# Shaping a minibinder around a leucine on a terminase small subunit

A leucine sits in a loop of this target, flanked by lysines on one side and a largely nonpolar stretch of helix on the other. The protein is a terminase small subunit from Methylocystaceae, or possibly one domain of it, and its partner is a 65-residue helical minibinder.

Target sequence: MAKRDRAYFERRLRRDHPTIYRDLLDGKYASVREASIAAGLQKDRSTLQVMKSQWGKATTAEKADFLKWARGVTRTAPSSTAPMPLLDKDRKLLPAAAARIEHIQTVLGMKMGKLMALMGFKPLNAALGLALRTGSRVNLDLEAALKKLLADNAHL

Starting binder: SPKAFIEKLIEQDVLEQIAEIPEHAELIVLFAAEALDEDFSESEIKQILEEAKALVEKLKKKKKQ

The predicted pose of the binder on its target:
């Protein structure tokens, strides 16, 4: 039986799919295989499908190690030796810390009152809103809660 | 309603926050309205601010005694 190699698919593209073959020659496809997939001549074996196939072969221990690694890849680079500074000398939020807090709020989809309640404050406590909008000083209780919030959401 | 909202401001100690930082009274009220999902008009916010400031003045007089 004749092998379905690169030359076979190239002939099929030239004969049966001239527009895709022209696009291949123009460099719109990185390979004959990509063009053949677009033409429906071959199945797309995506990186995801290869990973799922290997997952099925993995042991329980390997699956656990992979999940631990995958969680780590979705985080920012670890900074295990130096926590991000939160406040300046005047107890005002540093710009990087404010940006992180707003990002976390956006990702979690939380209004300020909900975020304050999550941190253990009354929902109508304005302290964080004022710190973000006016540069108001951050007291010790709010500072501790913000440090915890940032640590708990370092992966976002 | 503005009346129910002001009762919440009293309940949640928001008047004490306004008294502590009166220059940000409007922001404090606006944050509270957002937290309670209230959609007040500009005239309603002005009315609420005037009443909250009056209540803050009553709190200051009670503390002095």

Every structure and outcome here comes from a computed model, so the effects are plausible but have not been measured. The leucine is Leu124, and all residues numbered above 100 belong to the target. Substitutions are always in the binder, and each mutant is built on the running best, initially the starting design.

## 1. Q12L, Q17T, I28V and D37W

Gln12 rests against Leu124, Gln17 hydrogen-bonds to the backbone of Leu124 and Ala126, Ile28 contacts Ala126 and Leu130, and Asp37 forms a salt bridge with Lys111. What verdict describes the predicted effect on binding?

Decline, and a steep one. The model finds no reliable placement for this mutant. Threonine may be too short to reach the backbone, and tryptophan cannot form a salt bridge.

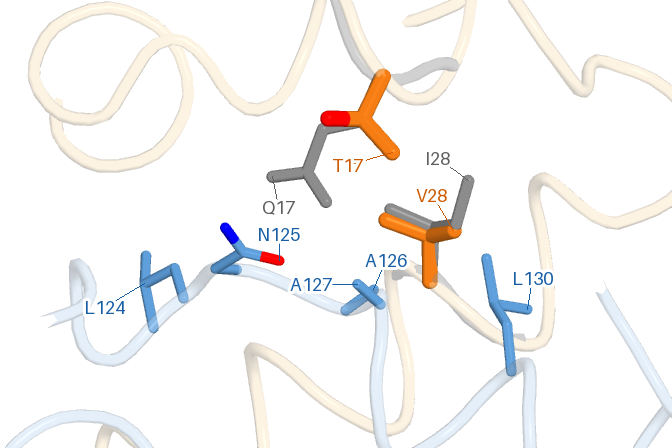
Q17T and I28V, overlaid on the earlier pose near Leu124, Ala126 and Leu130, with old side chains gray, new ones orange and target residues blue. Each close-up shows one of several predicted models, with close polar atoms joined by dashes; the description keeps to bonds found in a majority of the models.

## 2. Q12R and F31W

Gln12 touches Leu124, while Phe31, in the binder's third helix, lies against Gly129, Leu130 and Arg133. True or false: would this mutant outperform the running best?

False, it is predicted to underperform. Arg12 still touches Leu124, Trp31 adds Ala126, and the binder's Glu34 meets Lys111. However, Leu27 loses Leu130 and Gln17 loses Asn125, so the larger ring may be displacing its neighbors.

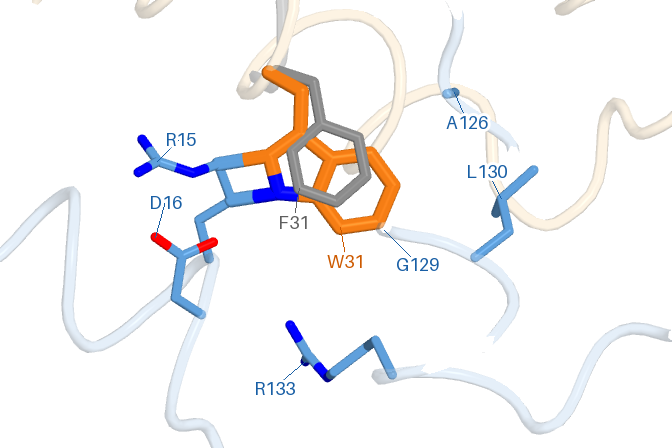
F31W beside the target's Ala126, Gly129, Leu130 and Arg133.

## 3. Q17T, I21F, I28L and F31Y

Gln17 holds the target's backbone, Ile21 grazes Leu130, and Ile28 and Phe31 press against that same leucine. Would this mutant bind less well?

Yes, far less well, by prediction. No convincing complex emerges. Shortening Gln17 is again a suspect, as is crowding around Leu130.

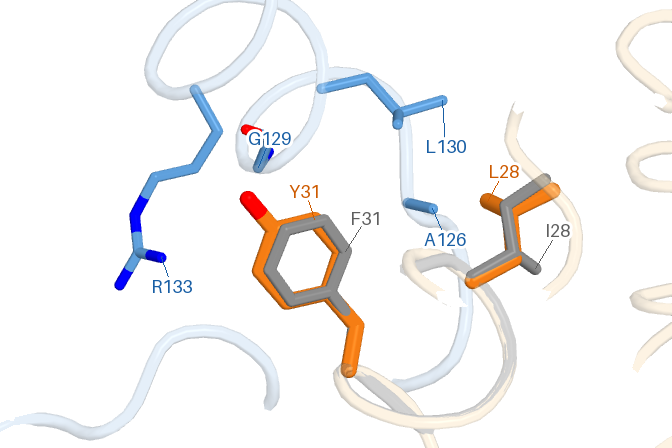
F31Y and I28L overlaid near Ala126, Gly129, Leu130 and Arg133.

## 4. I21V, L27F, A35K and L36V

Ile21 brushes Leu130 and Leu27 leans on it. Ala35 skims Gly113, Pro123 and Leu124, while Leu36 sits against Leu124. Is this a neutral change?

No, it is predicted to be very detrimental, and the binder's position becomes uncertain. Lys35 would bring positive charge toward a lysine-rich patch, and Val36 would offer Leu124 less cover.

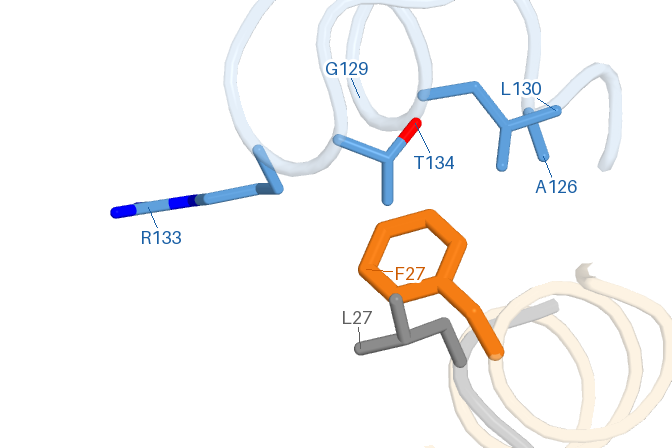
L27F near Leu130, Arg133 and Thr134.

## 5. K8W, E11K, A35T and D37Y

Lys8 lightly touches Leu124, as Glu11 does Lys122. Ala35 skims Gly113, and Asp37 pairs with Lys111. Is this mutant a weaker or stronger partner?

Much weaker, the model suggests, and it cannot settle on a pose. Losing acidic groups beside both target lysines is a plausible cause.

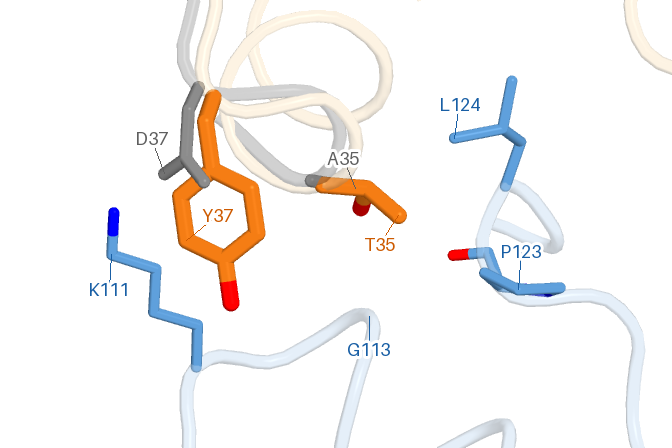
D37Y and A35T overlaid near Lys111, Gly113, Pro123 and Leu124.

## 6. F31M and A35N

Phe31 covers Gly129, Leu130 and Arg133, while Ala35 only just reaches Gly113, Pro123 and Leu124. What is the predicted effect?

Improvement. Met31 keeps the ring's contacts, and Asn35 nestles against Met112 and Leu124 while hydrogen-bonding to the Gly113 backbone. In the binder's first helix, Gln12 gains a hydrogen bond to the Leu124 backbone, and Glu11 a backbone hydrogen bond with Lys122. Gln17 trades its Leu124 bond for one to Asn125.

Asparagine's short amide seems suited to the backbone that a glycine leaves accessible, and flexible methionine may let the helix settle. Neither is tested alone, and both carry forward in the new running best.

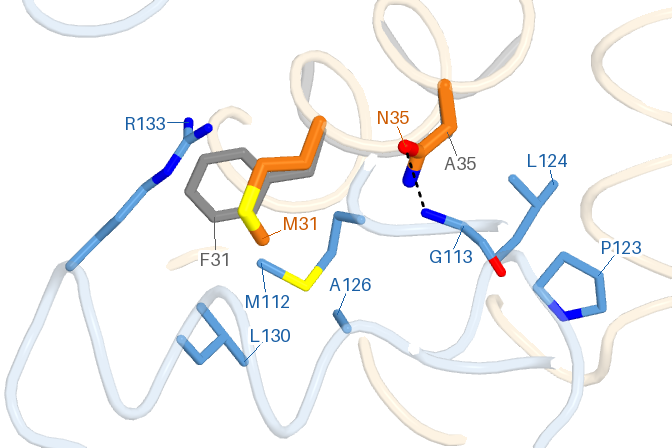
F31M and A35N with Met112, Gly113, Leu124, Leu130 and Arg133.

## 7. A32F and E34Q

Ala32 tucks against Leu124, and Glu34 forms a salt bridge with Arg133. True or false: would this mutant beat the running best?

False, it is predicted to fall far behind. Phe32 spreads across Leu124, Asn125 and Ala126, while Gln34 hardly reaches Lys111 or Arg133. The new hydrogen bonds of Glu11 and Gln12 vanish, and Gln17 switches back from Asn125 to Leu124. The ring probably wedges the loop away, and the lost charge may add to the cost.

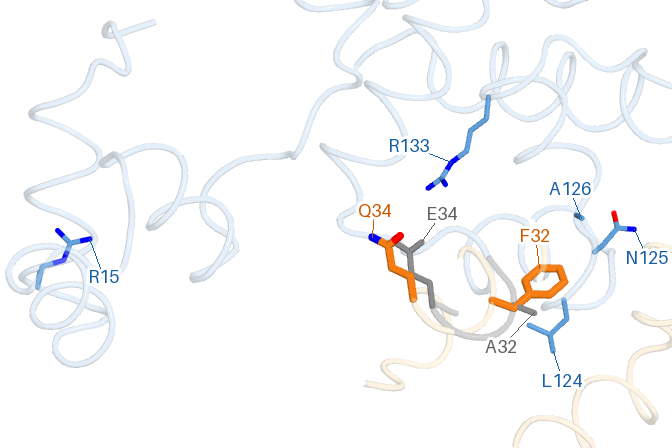
A32F and E34Q near Leu124, Asn125, Ala126 and Arg133.

## 8. K3P, I21N, E34D and V56A

Lys3 and Val56 make no lasting contact with the target, Ile21 grazes Leu130, and Glu34 pairs with Arg133. Would this mutant bind less well?

No, it is predicted to bind better. Asp34 gives up the salt bridge and makes a backbone hydrogen bond with Lys111. Asn21 still grazes Leu130, and Pro3 and Ala56 stay clear of the target. Leu27 slips off Leu130, and Met31 off Arg133.

A shorter acid may suit the Lys111 side, but the contacts don't fully explain the gain. All four substitutions join the running best.

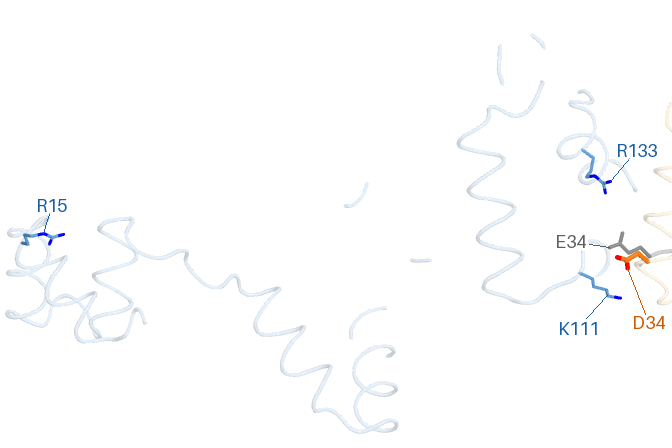
E34D with the target's Lys111 and Arg133.

## 9. D13W and D34Y

Asp13, in a binder loop, forms a salt bridge with Lys122, and Asp34 bonds to Lys111. Is this change neutral for binding?

No, it is expected to be severely detrimental, and no dependable pose remains. Exchanging small acids for large rings likely removes attraction to both lysines.

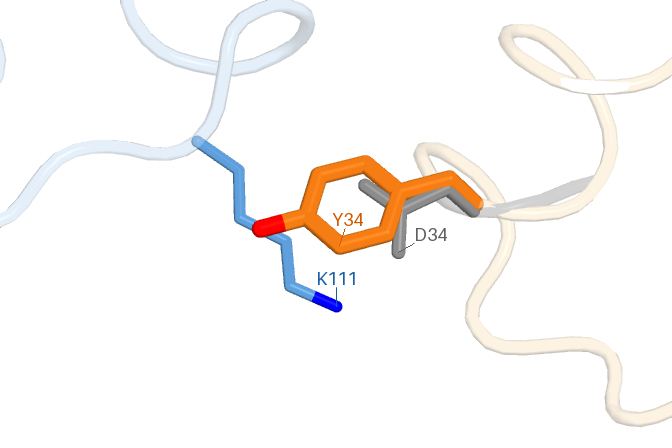
D34Y overlaid beside Lys111.

## 10. A32G, D34F, N35I and D37S

Ala32 meets Leu124, Asp34 and Asp37 engage Lys111, and Asn35 bonds to Gly113. Does this make a weaker or stronger partner?

Far weaker, by prediction. Gly32 and Ser37 scarcely reach their old partners, Phe34 finds none, and Met31 loses Ala126. Ile35 touches Met112, Gly113 and Leu124, but its side chain cannot hydrogen-bond. Nonpolar contact seems a poor replacement for the lost polar links.

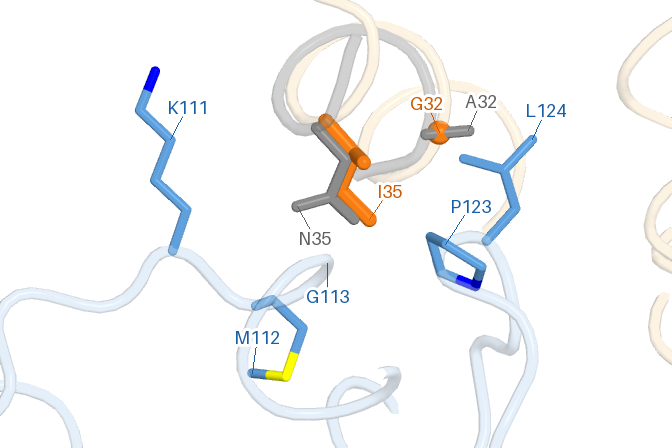
N35I and A32G near Met112, Gly113 and Leu124.

## 11. Q12Y, M31Q, L36Y and D37S

Gln12 bonds to the Leu124 backbone, Met31 covers Ala126, Gly129 and Leu130, Leu36 touches Leu124, and Asp37 pairs with Lys111. Which word sums up the predicted effect?

Decline, by a wide margin. The model cannot place this binder with confidence. Tyrosines may crowd Leu124, and Gln31 would put an amide on a nonpolar patch.

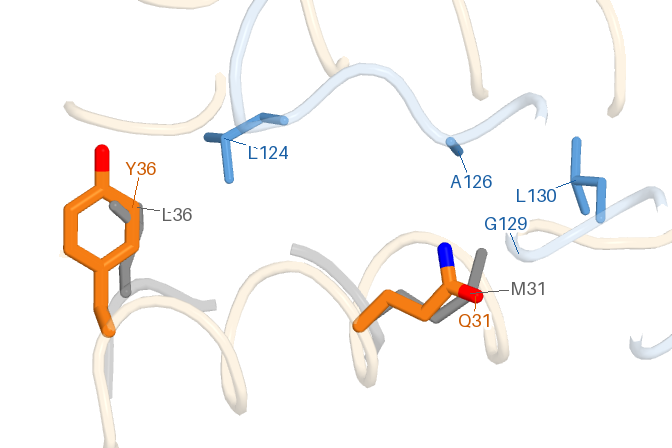
M31Q and L36Y near Leu124, Ala126, Gly129 and Leu130.

## 12. E11Y, H24F, L27W and A32M

Glu11 now just brushes Lys122, His24 rests on Leu130 and Thr134, Leu27 lies against Arg133, and Ala32 meets Leu124. True or false: would this mutant come out ahead?

False, it is predicted to do much worse, with no trustworthy pose. Every substitution adds bulk, which may keep the surfaces apart.

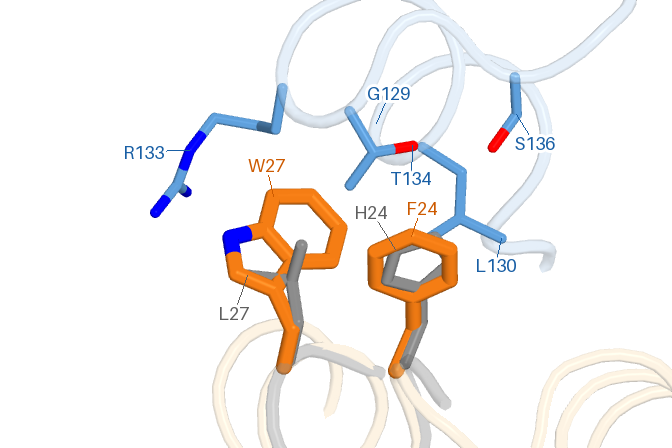
H24F and L27W overlaid near Leu130, Arg133 and Thr134.

## 13. Q12H and I28L

Gln12 touches Leu124 and bonds to its backbone, while Ile28 spans Ala126 and Leu130. Would this mutant bind less well?

Yes, much less well in the model. His12 touches Leu124 without the hydrogen bond, and Leu28 keeps only Leu130. Gln17 switches its bond from Asn125 to Leu124, Met31 loses Leu130, and Asn35 loses Met112. Even modest changes of shape appear to shift the whole fit.

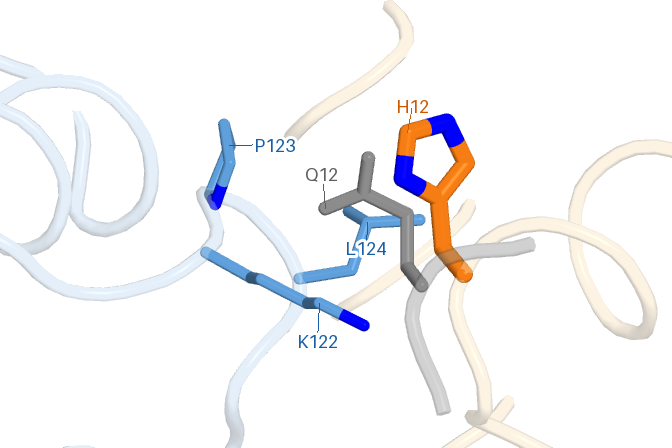
Q12H beside Lys122, Pro123 and Leu124.

## 14. L27E, I28N, D34N and D37L

Leu27 lies against Arg133, Ile28 covers Ala126 and Leu130, and both aspartates engage Lys111. Is this a neutral change?

No, the prediction is strongly detrimental, and the pose is unresolved. Glu27 could in principle pair with Arg133, but a polar residue on Leu130 and the loss of acids near Lys111 probably outweigh that.

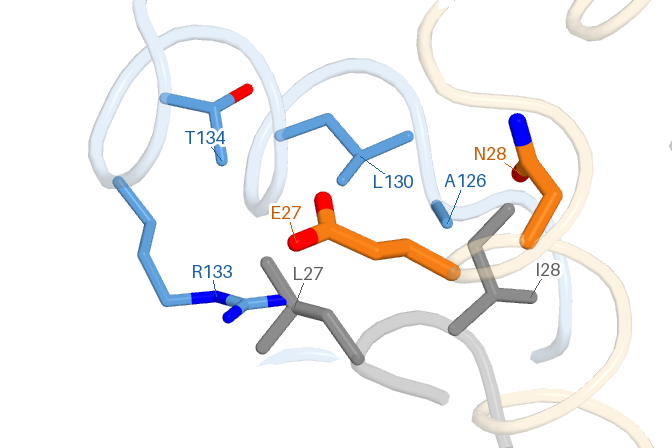
L27E and I28N near Ala126, Leu130 and Arg133.

## 15. Q12M, Q17D, A32Q and D37F

Gln12 and Ala32 meet Leu124, Gln17 bonds to Asn125 and the Ala126 backbone, and Asp37 pairs with Lys111. Is this mutant weaker or stronger?

Much weaker, according to the model, which offers no firm placement. Methionine cannot reproduce Gln12's hydrogen bond, Asp17 has less reach, and Gln32 may not fit.

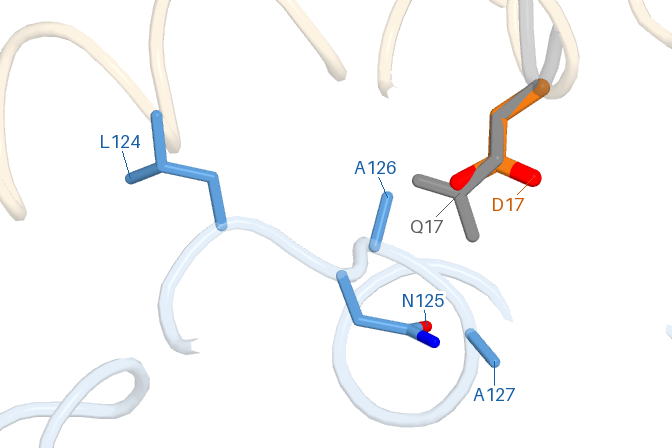
Q17D overlaid near Leu124, Asn125 and Ala126.

## 16. Q17E and N35A

Gln17 bonds to Asn125 and the Ala126 backbone, while Asn35 touches Met112 and bonds to Gly113. What is the predicted effect?

Decline, and a large one. Glu17 keeps the Ala126 bond but loses the one to Asn125, perhaps because glutamate can accept hydrogen bonds but not donate them. Ala35 merely grazes Leu124, and Gln12 loses its backbone bond. Either amide, or both, could matter.

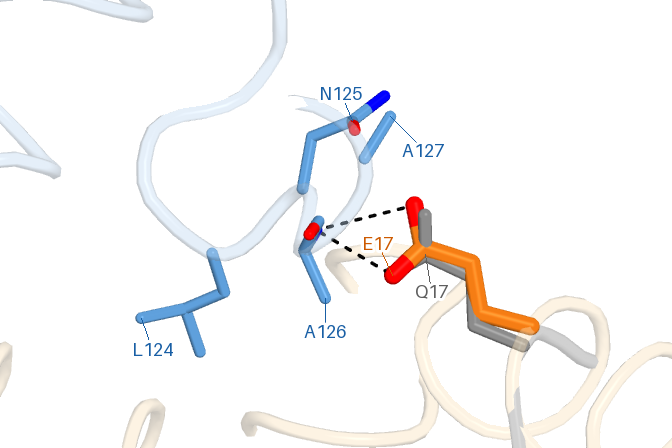
Q17E beside Leu124, Asn125 and Ala126.

## 17. Q12R and A32L

Both Gln12 and Ala32 sit against Leu124, with Gln12 also bonded to its backbone. True or false: would this mutant outperform the running best?

False, it is expected to underperform badly, and no clear pose is found. Arg12 was compatible with a pose in mutant 2, so suspicion falls on crowding by Leu32, although the surrounding sequence has changed since then.

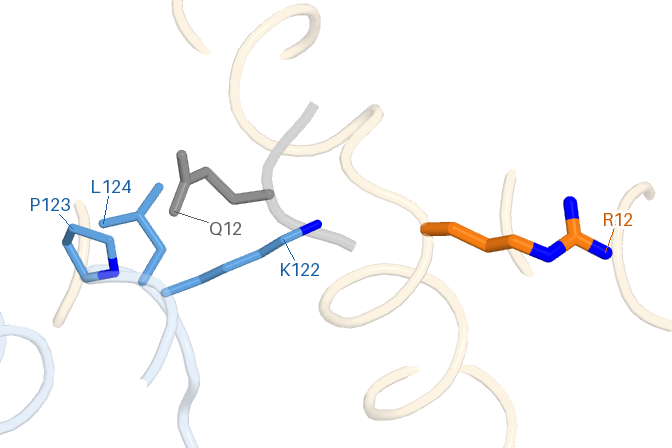
Q12R overlaid near Lys122, Pro123 and Leu124.

## 18. D13G, Q17E, N35A and A56V

Asp13 pairs with Lys122, Gln17 bonds to Asn125 and Ala126, Asn35 bonds to Gly113, and Ala56 is away from the interface. Would this mutant bind less well?

Yes, far less well, the model predicts. Glu17, Ala35 and Gln12 lose the same hydrogen bonds as in mutant 16, which likely explains much of the drop. Gly13 releases Lys122, Asp34 loses its Lys111 bond, and Val56 touches nothing on the target. Leu27 regains Leu130, apparently to little effect.

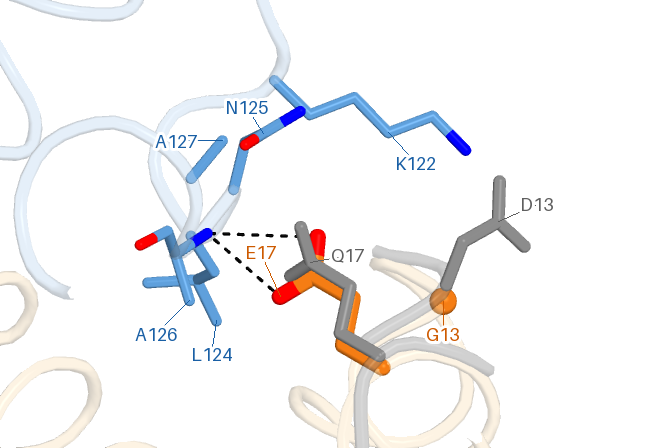
Q17E and D13G near Lys122, Asn125 and Ala126.

## What this target wants

The overall best is mutant 8, which carries K3P, I21N, F31M, E34D, A35N and V56A. It is predicted to bind better than the starting design, and its modelled interface is confident.

Final binder: SPPAFIEKLIEQDVLEQIAENPEHAELIVLMAADNLDEDFSESEIKQILEEAKALAEKLKKKKKQ

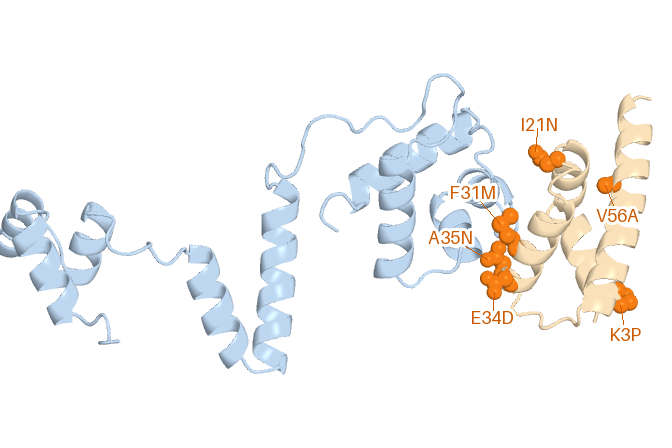
The final complex, with the target pale blue, the binder pale orange and side chains that differ from the start as orange spheres.

The predictions favor a snug pocket for the target's Leu124, formed by the binder's Gln12, Val14, Ala32 and Leu36. Alanine looks like the best size at position 32, since every mutant that enlarges or trims it fares much worse. Against the target helix around Leu130, they favor moderately sized nonpolar side chains at positions 27, 28 and 31, with His24 at the edge.

Along the target's loops, the model prefers amides: Gln12 for the Leu124 backbone, Gln17 for Asn125 and the Ala126 backbone, and Asn35 for the Gly113 backbone. It also favors acids facing the lysines, with Asp13 at Lys122 and Asp34 and Asp37 near Lys111.

Substitutions always come in groups here, so each single-position preference is an inference. Taken together, the predictions argue against adding bulky rings, putting polar groups on the Leu130 patch, and giving up those amides or acids for extra nonpolar contact.